The binder covers a patch of the PrcB C-terminal domain-containing protein from Gammaproteobacteria, where short helices meet proline-rich loops and acidic side chains lie among hydrophobic ones. It is a nanobody, numbered sequentially along its chain, as is the target. Every structure and effect on binding here is a computed estimate, and none has been measured.

Target: MKKTLRYLTLCALLPATPIQAGDFKVLQLQYIMPHEYPWVNVITTEADWGNFYYNELLPANGINCHFPTESPFEQDNPCLTGPPDVNFKTSQVIVGGLGLKPSSGFQAMVADVDTTQPADLVVNIIDGAPSDECILLPVISLEMMTLVVEKSDKPVKVNVQNATLHCETDGALSNY

Starting nanobody: EVQLVESGGGLVQAGGSLRLSCVASGISISNRPMAWYRQPPGNERDWVATILWRGTHYADSVKGRFTVSRDNAKNTLYLQMNSLEPEDTATYYCWDYKSRIWGQGTLVTVSS

Structure prediction before any mutation:
Amino acid sequence: MKKTLRYLTLCALLPATPIQAGDFKVLQLQYIMPHEYPWVNVITTEADWGNFYYNELLPANGINCHFPTESPFEQDNPCLTGPPDVNFKTSQVIVGGLGLKPSSGFQAMVADVDTTQPADLVVNIIDGAPSDECILLPVISLEMMTLVVEKSDKPVKVNVQNATLHCETDGALSNY
Amino acid sequence: EVQLVESGGGLVQAGGSLRLSCVASGISISNRPMAWYRQPPGNERDWVATILWRGTHYADSVKGRFTVSRDNAKNTLYLQMNSLEPEDTATYYCWDYKSRIWGQGTLVTVSS
């Protein structure tokens, strides 16, 4: 019998007290940075957000907005839609990834963002690795996470906790 | 709610100039892809100019005569129209690509 992974839902784990972790929002971007090793980038201005999107993210995915090959009328042109809106007067963006993974089946998620530490803003990540029992594609994979958090002058520290993901009957991974 | 409000249209002699304004609310226009379109009387809406994160693009019919710009402090998009021709007579619309919102338009009439 396959073990069901203990379900962990950030919504269900609401801070029960007002002094716990700070609020954060996960942005879903269509594109990823192909960084081989763990990385983090803290973006605190509209200009740096635009620079990341147009000069780093899109080119890394083969999209060049300086010499557009598509009509400016197309609805799904990322050069015309731009990055998601972020209010940099009150917020900052934390974008990063855990680097290359050796197979399919890895899942990263944000457990919390701790704003209470005096020295650092702490991002706690769960790195979900597939168990030995899983049937996995032998392909390199990458993930990227993008967070909107309260603006802070503190350096960002990323903590990673490992977790094991168990598979369903046919080798598919269970949800958390 | 996103709103775009155009102004600055009017009657002008051929060879004259106008500056159109599009005041945005509900969004920041900073680094935001936006455009000007125009609809001549009895015709379809035509693209005029686009401003991107970096760079501007113009329809061939207006290139060298029209300039799109923005003032981030006023959250306002501009279209400077010089050397106006009777063929420039149209209702001019501001467009936000991300929200897919049009303004209400401002009428420009160029007399010969």

At the start, the binder's R32 and K98 form salt bridges with target D85, and its W53 lies against the target helix from G50 to N55. Binder P33, H57, Y97 and R100 rest on the target's loops and around its L80. Each mutant is made from the running best and compared with it.

How does predicted binding shift, if at all, with S30R/R100H? It shifts far downward. In the starting binder, S30 in CDR1 only grazes target E46, while R100 in CDR3 rests on target Q75. Arginine might seem a natural partner for glutamate, but the mutant cannot be placed reliably on the target, so neither mutation can be singled out.

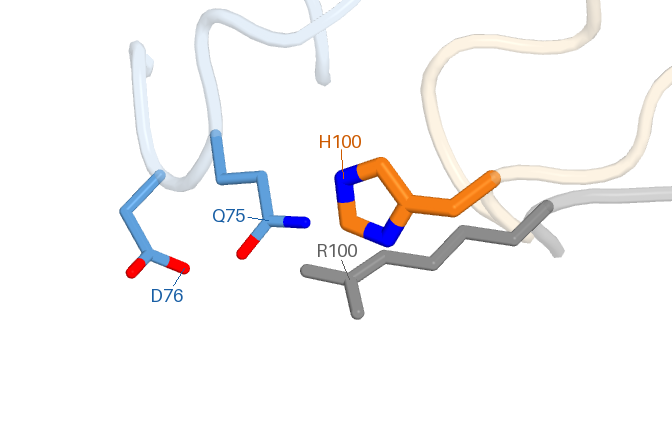
R100H beside target Q75 and D76, with the old side chain gray, the new one orange and target residues blue. Each close-up shows one of several predicted models, with close polar atoms joined by dashes; the text goes by what most predictions agree on, which may be fewer bonds.

Is N31I/H57N predicted to outperform the running best? Yes, and it becomes the new running best. In CDR1, N31 hardly reached the target, whereas I31 packs against target E46, G50 and P83, plausibly because a branched hydrocarbon suits that glycine and proline surface. In CDR2, N57 replaces histidine's packing on target P68 with a hydrogen bond to its backbone. Binder S28 and S30 also gain hydrogen bonds to target E46. The two mutations share the credit.

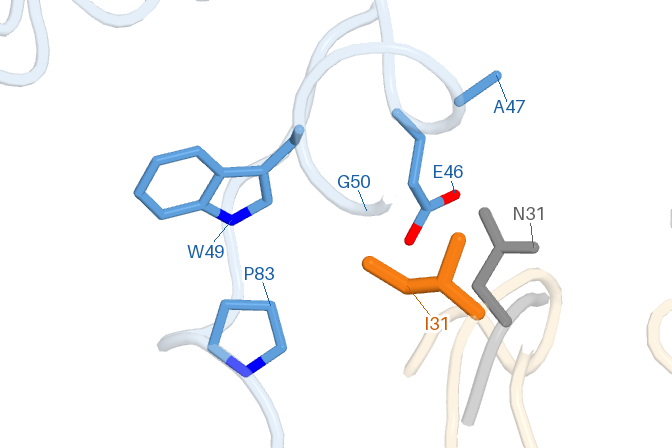
N31I with target E46, G50 and P83.

Is I31N/K98Y predicted to bind worse than the running best? Yes, far worse, and no dependable complex emerges. The mutant gives up the new isoleucine along with CDR3's K98, which bonded to target D85 and the backbone of P83. Uncharged tyrosine cannot preserve that salt bridge.

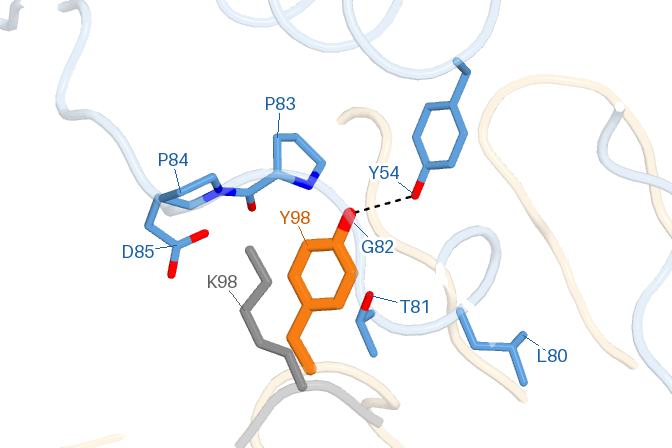
K98Y near target P83 and D85.

Is modelled binding lower or higher after S28T/W53T/R100H? Much lower, with the binder's position left uncertain. Binder S28 had bonded to target E46, W53 in CDR2 had covered target A47, G50 and Y54, and R100 had brushed target Q75. Threonine is probably too small to replace tryptophan on the helix, though all three mutations remain suspects.

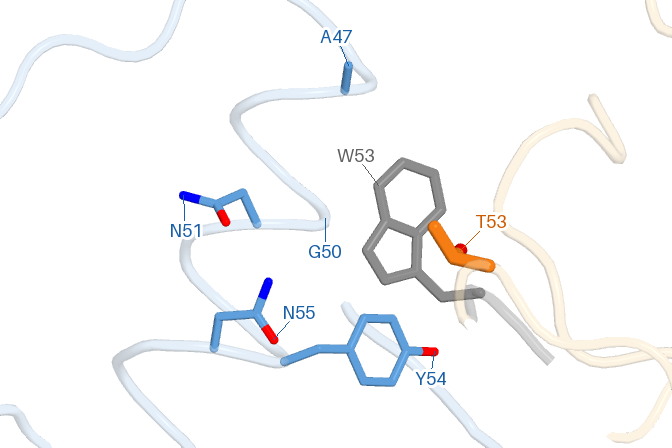
W53T facing target A47, G50 and Y54.

Is I31N/K98R/R100K likely to make the binder stickier? No, it is predicted to be far less sticky. Both CDR3 swaps keep a positive charge, at target D85 and near Q75, while I31N removes the isoleucine that packed on target G50 and P83. Conserving charge does not rescue this combination, and there is no trustworthy pose to inspect.

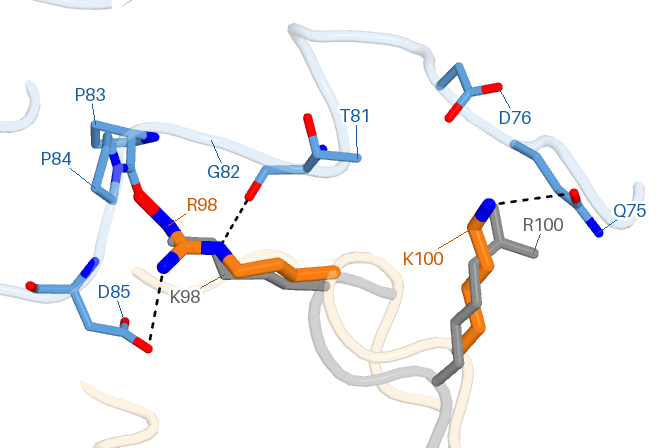
K98R/R100K with target Q75, P83 and D85.

Which way does computed binding move with G55A/Y97T/R100S? It moves downward. A55 in CDR2 adds a contact with target P68, where glycine had none. In CDR3, however, T97 scarcely reaches the target L80 that tyrosine packed against, and S100 loses arginine's light touch on target Q75. Losing the aromatic cover over leucine may outweigh the gain.

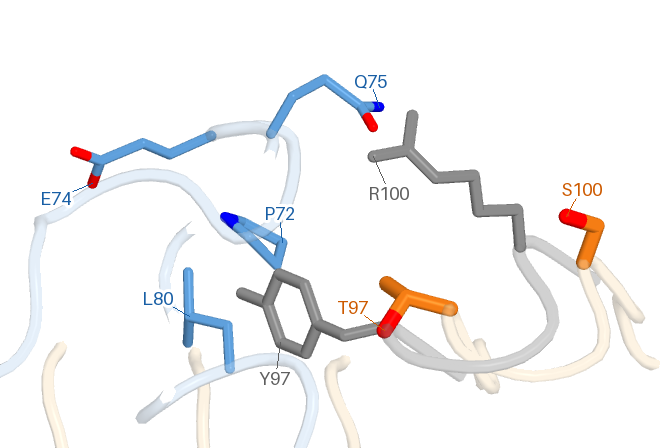
Y97T/R100S near target Q75 and L80.

Is I31N/K98R expected to outperform the running best? No, it underperforms. Binder R98 keeps the salt bridge to target D85 and bonds to the backbone of target T81 as well as P83. Binder N31 trades isoleucine's packing for a bond to target E46's backbone, and S28 and S30 lose their bonds to E46, which suggests that the cost lies in CDR1. The same pair fared much worse with R100K added, so arginine at binder position 100 seems to matter more than its faint contact implies.

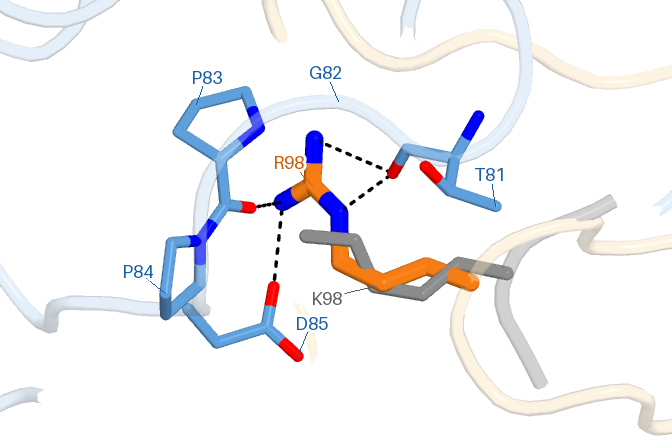
K98R with target T81, P83 and D85.

Is N57Y/K98V worse than the running best in the prediction? Yes, by a wide margin, with no credible binding arrangement. Binder N57 had bonded to the backbone of target P68, and K98 had engaged target P83 and D85. Tyrosine is much bulkier than asparagine, and valine offers neither charge nor a side-chain hydrogen bond, so either could be responsible.

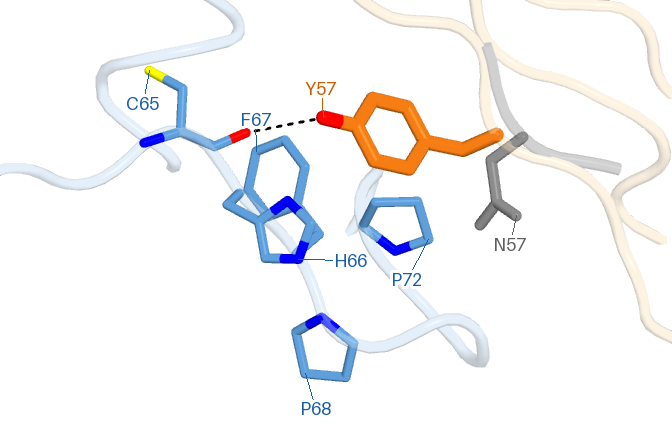
N57Y near target F67 and P68.

Does L52W/N57W leave predicted binding lower or higher? Lower. In CDR2, L52 lay on target P68, whereas W52 reaches target Y54, C65 and F67. Binder W57 packs on target F67 and P68 but gives up the backbone hydrogen bond. Broader contact is no improvement here, perhaps because of that lost bond or the difficulty of fitting two large rings.

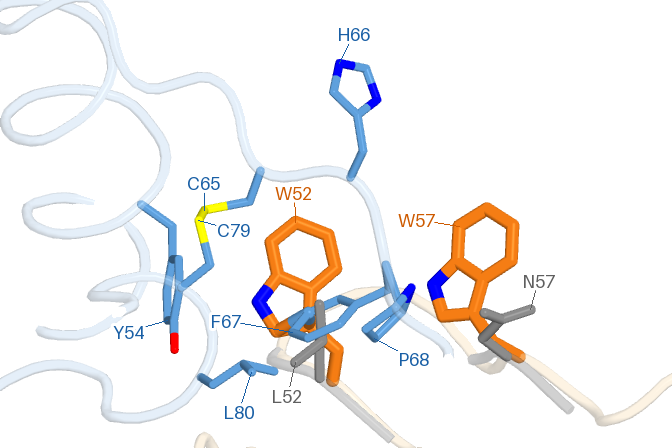
L52W/N57W among target Y54, C65, F67 and P68.

Is I31T/T50Y/K98R likely to make the binder stickier? No, the prediction is much less sticky, and the binder finds no convincing placement. Threonine shortens the side chain that packed on target E46, G50 and P83, tyrosine adds bulk where CDR2's T50 just skimmed target P68, and arginine lengthens the partner of target D85. Crowding at binder position 50 is possible but unproven.

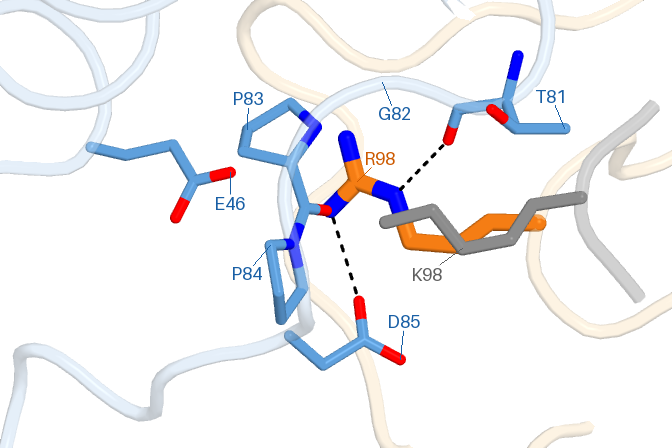
K98R near target P83 and D85.

What happens to modelled binding with L52I/G55Y? It shifts upward, and both mutations are carried forward. Where leucine lay on target P68, I52 nestles against target Y54, C79 and L80, a hydrophobic cluster that seems to suit it. Binder Y55 packs on target C65 and H66, which glycine left untouched, and N57 gains a bond to the backbone of target H66. Either mutation, or both, may drive the gain.

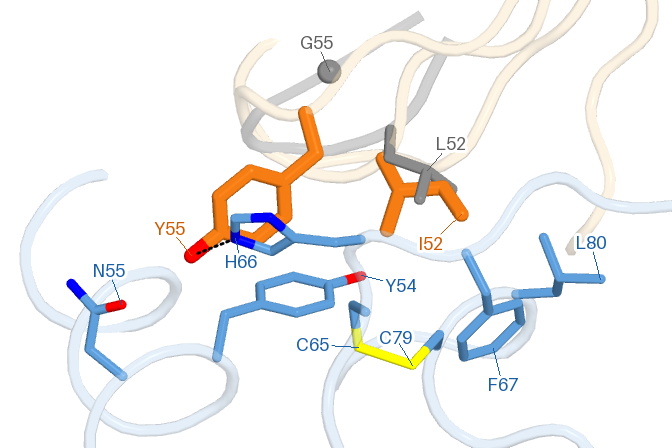
L52I/G55Y with target Y54, C65, H66, C79 and L80.

Does I31T/R100Y outperform the running best in the prediction? No, it falls far short. Binder T31 still packs on target E46 and G50 but no longer on P83, consistent with a need for isoleucine's reach. Binder Y100 drops the positive charge and only brushes the target's P72 to E74, where arginine brushed F73 and Q75. These modest contact changes do not fully explain so large a fall.

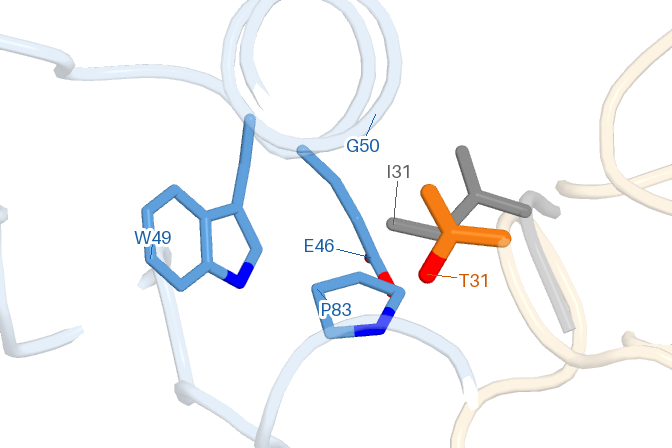
I31T with target E46, G50 and P83.

Is S28T/W53F predicted to be worse than the running best? No, it is about equivalent, and it is not kept. Binder T28 loses serine's hydrogen bond to target E46. Binder F53 preserves tryptophan's packing on target G50, N51 and Y54, while binder Y55 picks up a hydrogen bond to target N55. The smaller ring appears adequate, although opposing effects could be cancelling.

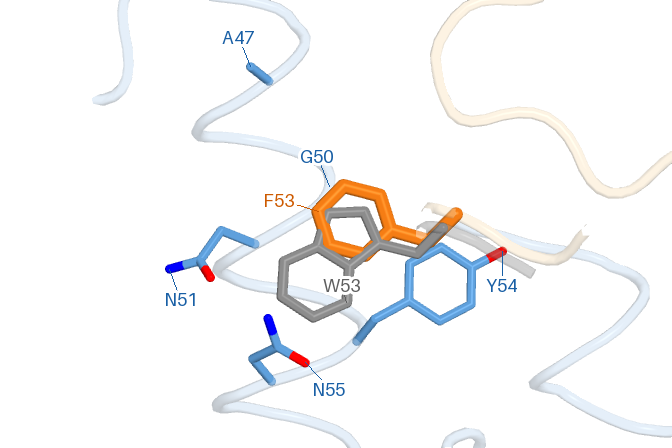
W53F against target G50, N51 and Y54.

Is computed binding lower or higher after W53F/W95Y/S99N? Higher, and this mutant becomes the running best. Binder F53 again covers target G50, N51 and Y54, and binder Y55 again bonds to target N55. In CDR3, Y95 keeps tryptophan's packing and backbone hydrogen bond at target P72 but lets go of F73. Neither serine nor asparagine at position 99 of that loop holds a lasting contact. The contacts do not clearly account for the gain.

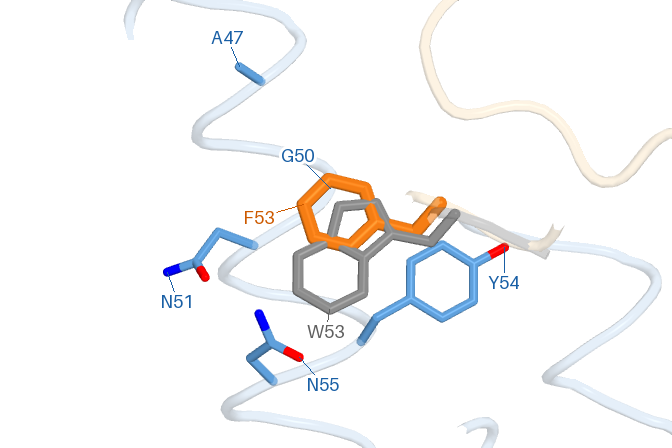
W53F beside target G50, N51, Y54 and N55.

Is S30N/P33H/Y97T likely to make the binder stickier? No, it is predicted to be far less sticky. Binder N30 touches target E46 without serine's hydrogen bond. In CDR1, H33 keeps proline's packing on target L80 and adds a backbone bond, but may loosen the loop. Binder T97 retains only target P72 from tyrosine's contacts with S71, P72 and L80, again suggesting that threonine is too short.

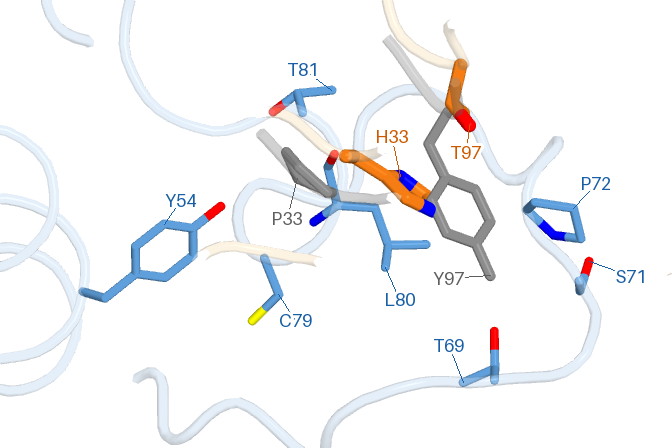
P33H/Y97T with target S71, P72 and L80.

How does predicted binding shift with I31N/R54G? Sharply downward. Binder N31 still packs on target G50 and P83 and adds hydrogen bonds to target E46 and Y54, yet binder S28 loses its bond to E46. In CDR2, R54 had only skimmed target N51 and N55, and glycine makes no steady contact. The contacts explain little, though lost hydrophobic burial or a floppier CDR2 could contribute.

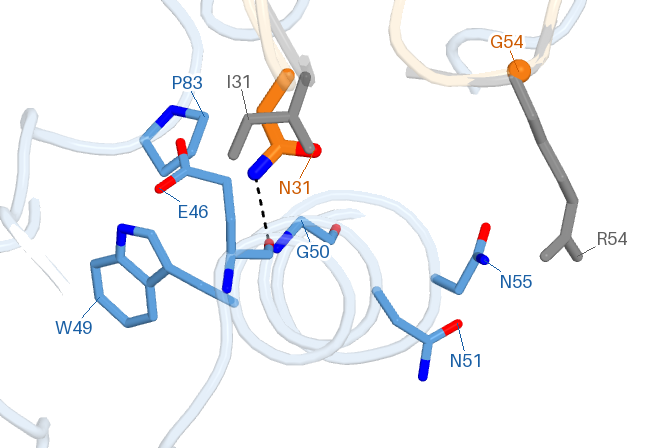
I31N/R54G near target E46, G50, N55 and P83.

The best design overall carries N31I/L52I/W53F/G55Y/H57N/W95Y/S99N. It is predicted to bind far better than the start, with a confidently modelled interface.

Final nanobody: EVQLVESGGGLVQAGGSLRLSCVASGISISIRPMAWYRQPPGNERDWVATIIFRYTNYADSVKGRFTVSRDNAKNTLYLQMNSLEPEDTATYYCYDYKNRIWGQGTLVTVSS

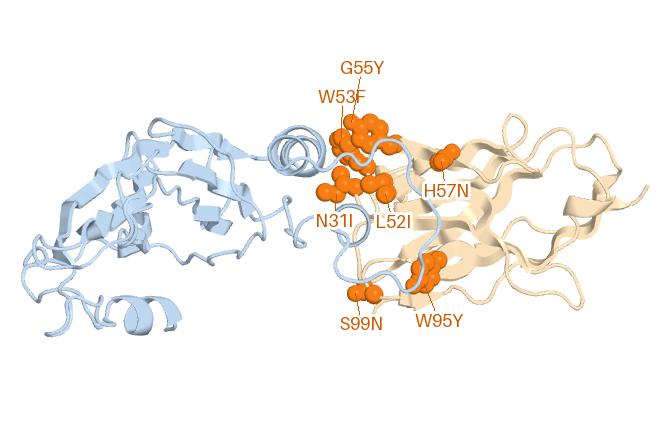
The whole final complex, target pale blue and binder pale orange, with side chains that differ from the start as orange spheres.

Against this target, the predictions favor hydrophobic packing bordered by polar anchors. They favor binder isoleucines at 31, against target G50 and P83, and at 52, against target Y54, C79 and L80. Aromatic rings suit binder position 53 on the helix, 55 beside target H66, and 95 and 97 around target P72. For anchors, they favor binder S28 and S30 at target E46, binder N57 at the backbone of target P68, and positive side chains at binder 32 and 98 for target D85.

The predictions disfavor polar residues at binder position 31, threonine at 53 or 97, large rings at 57, uncharged residues at 98, and any tested replacement of R100. Because these mutations came in groups, most of those cautions are inferences from the combinations tried.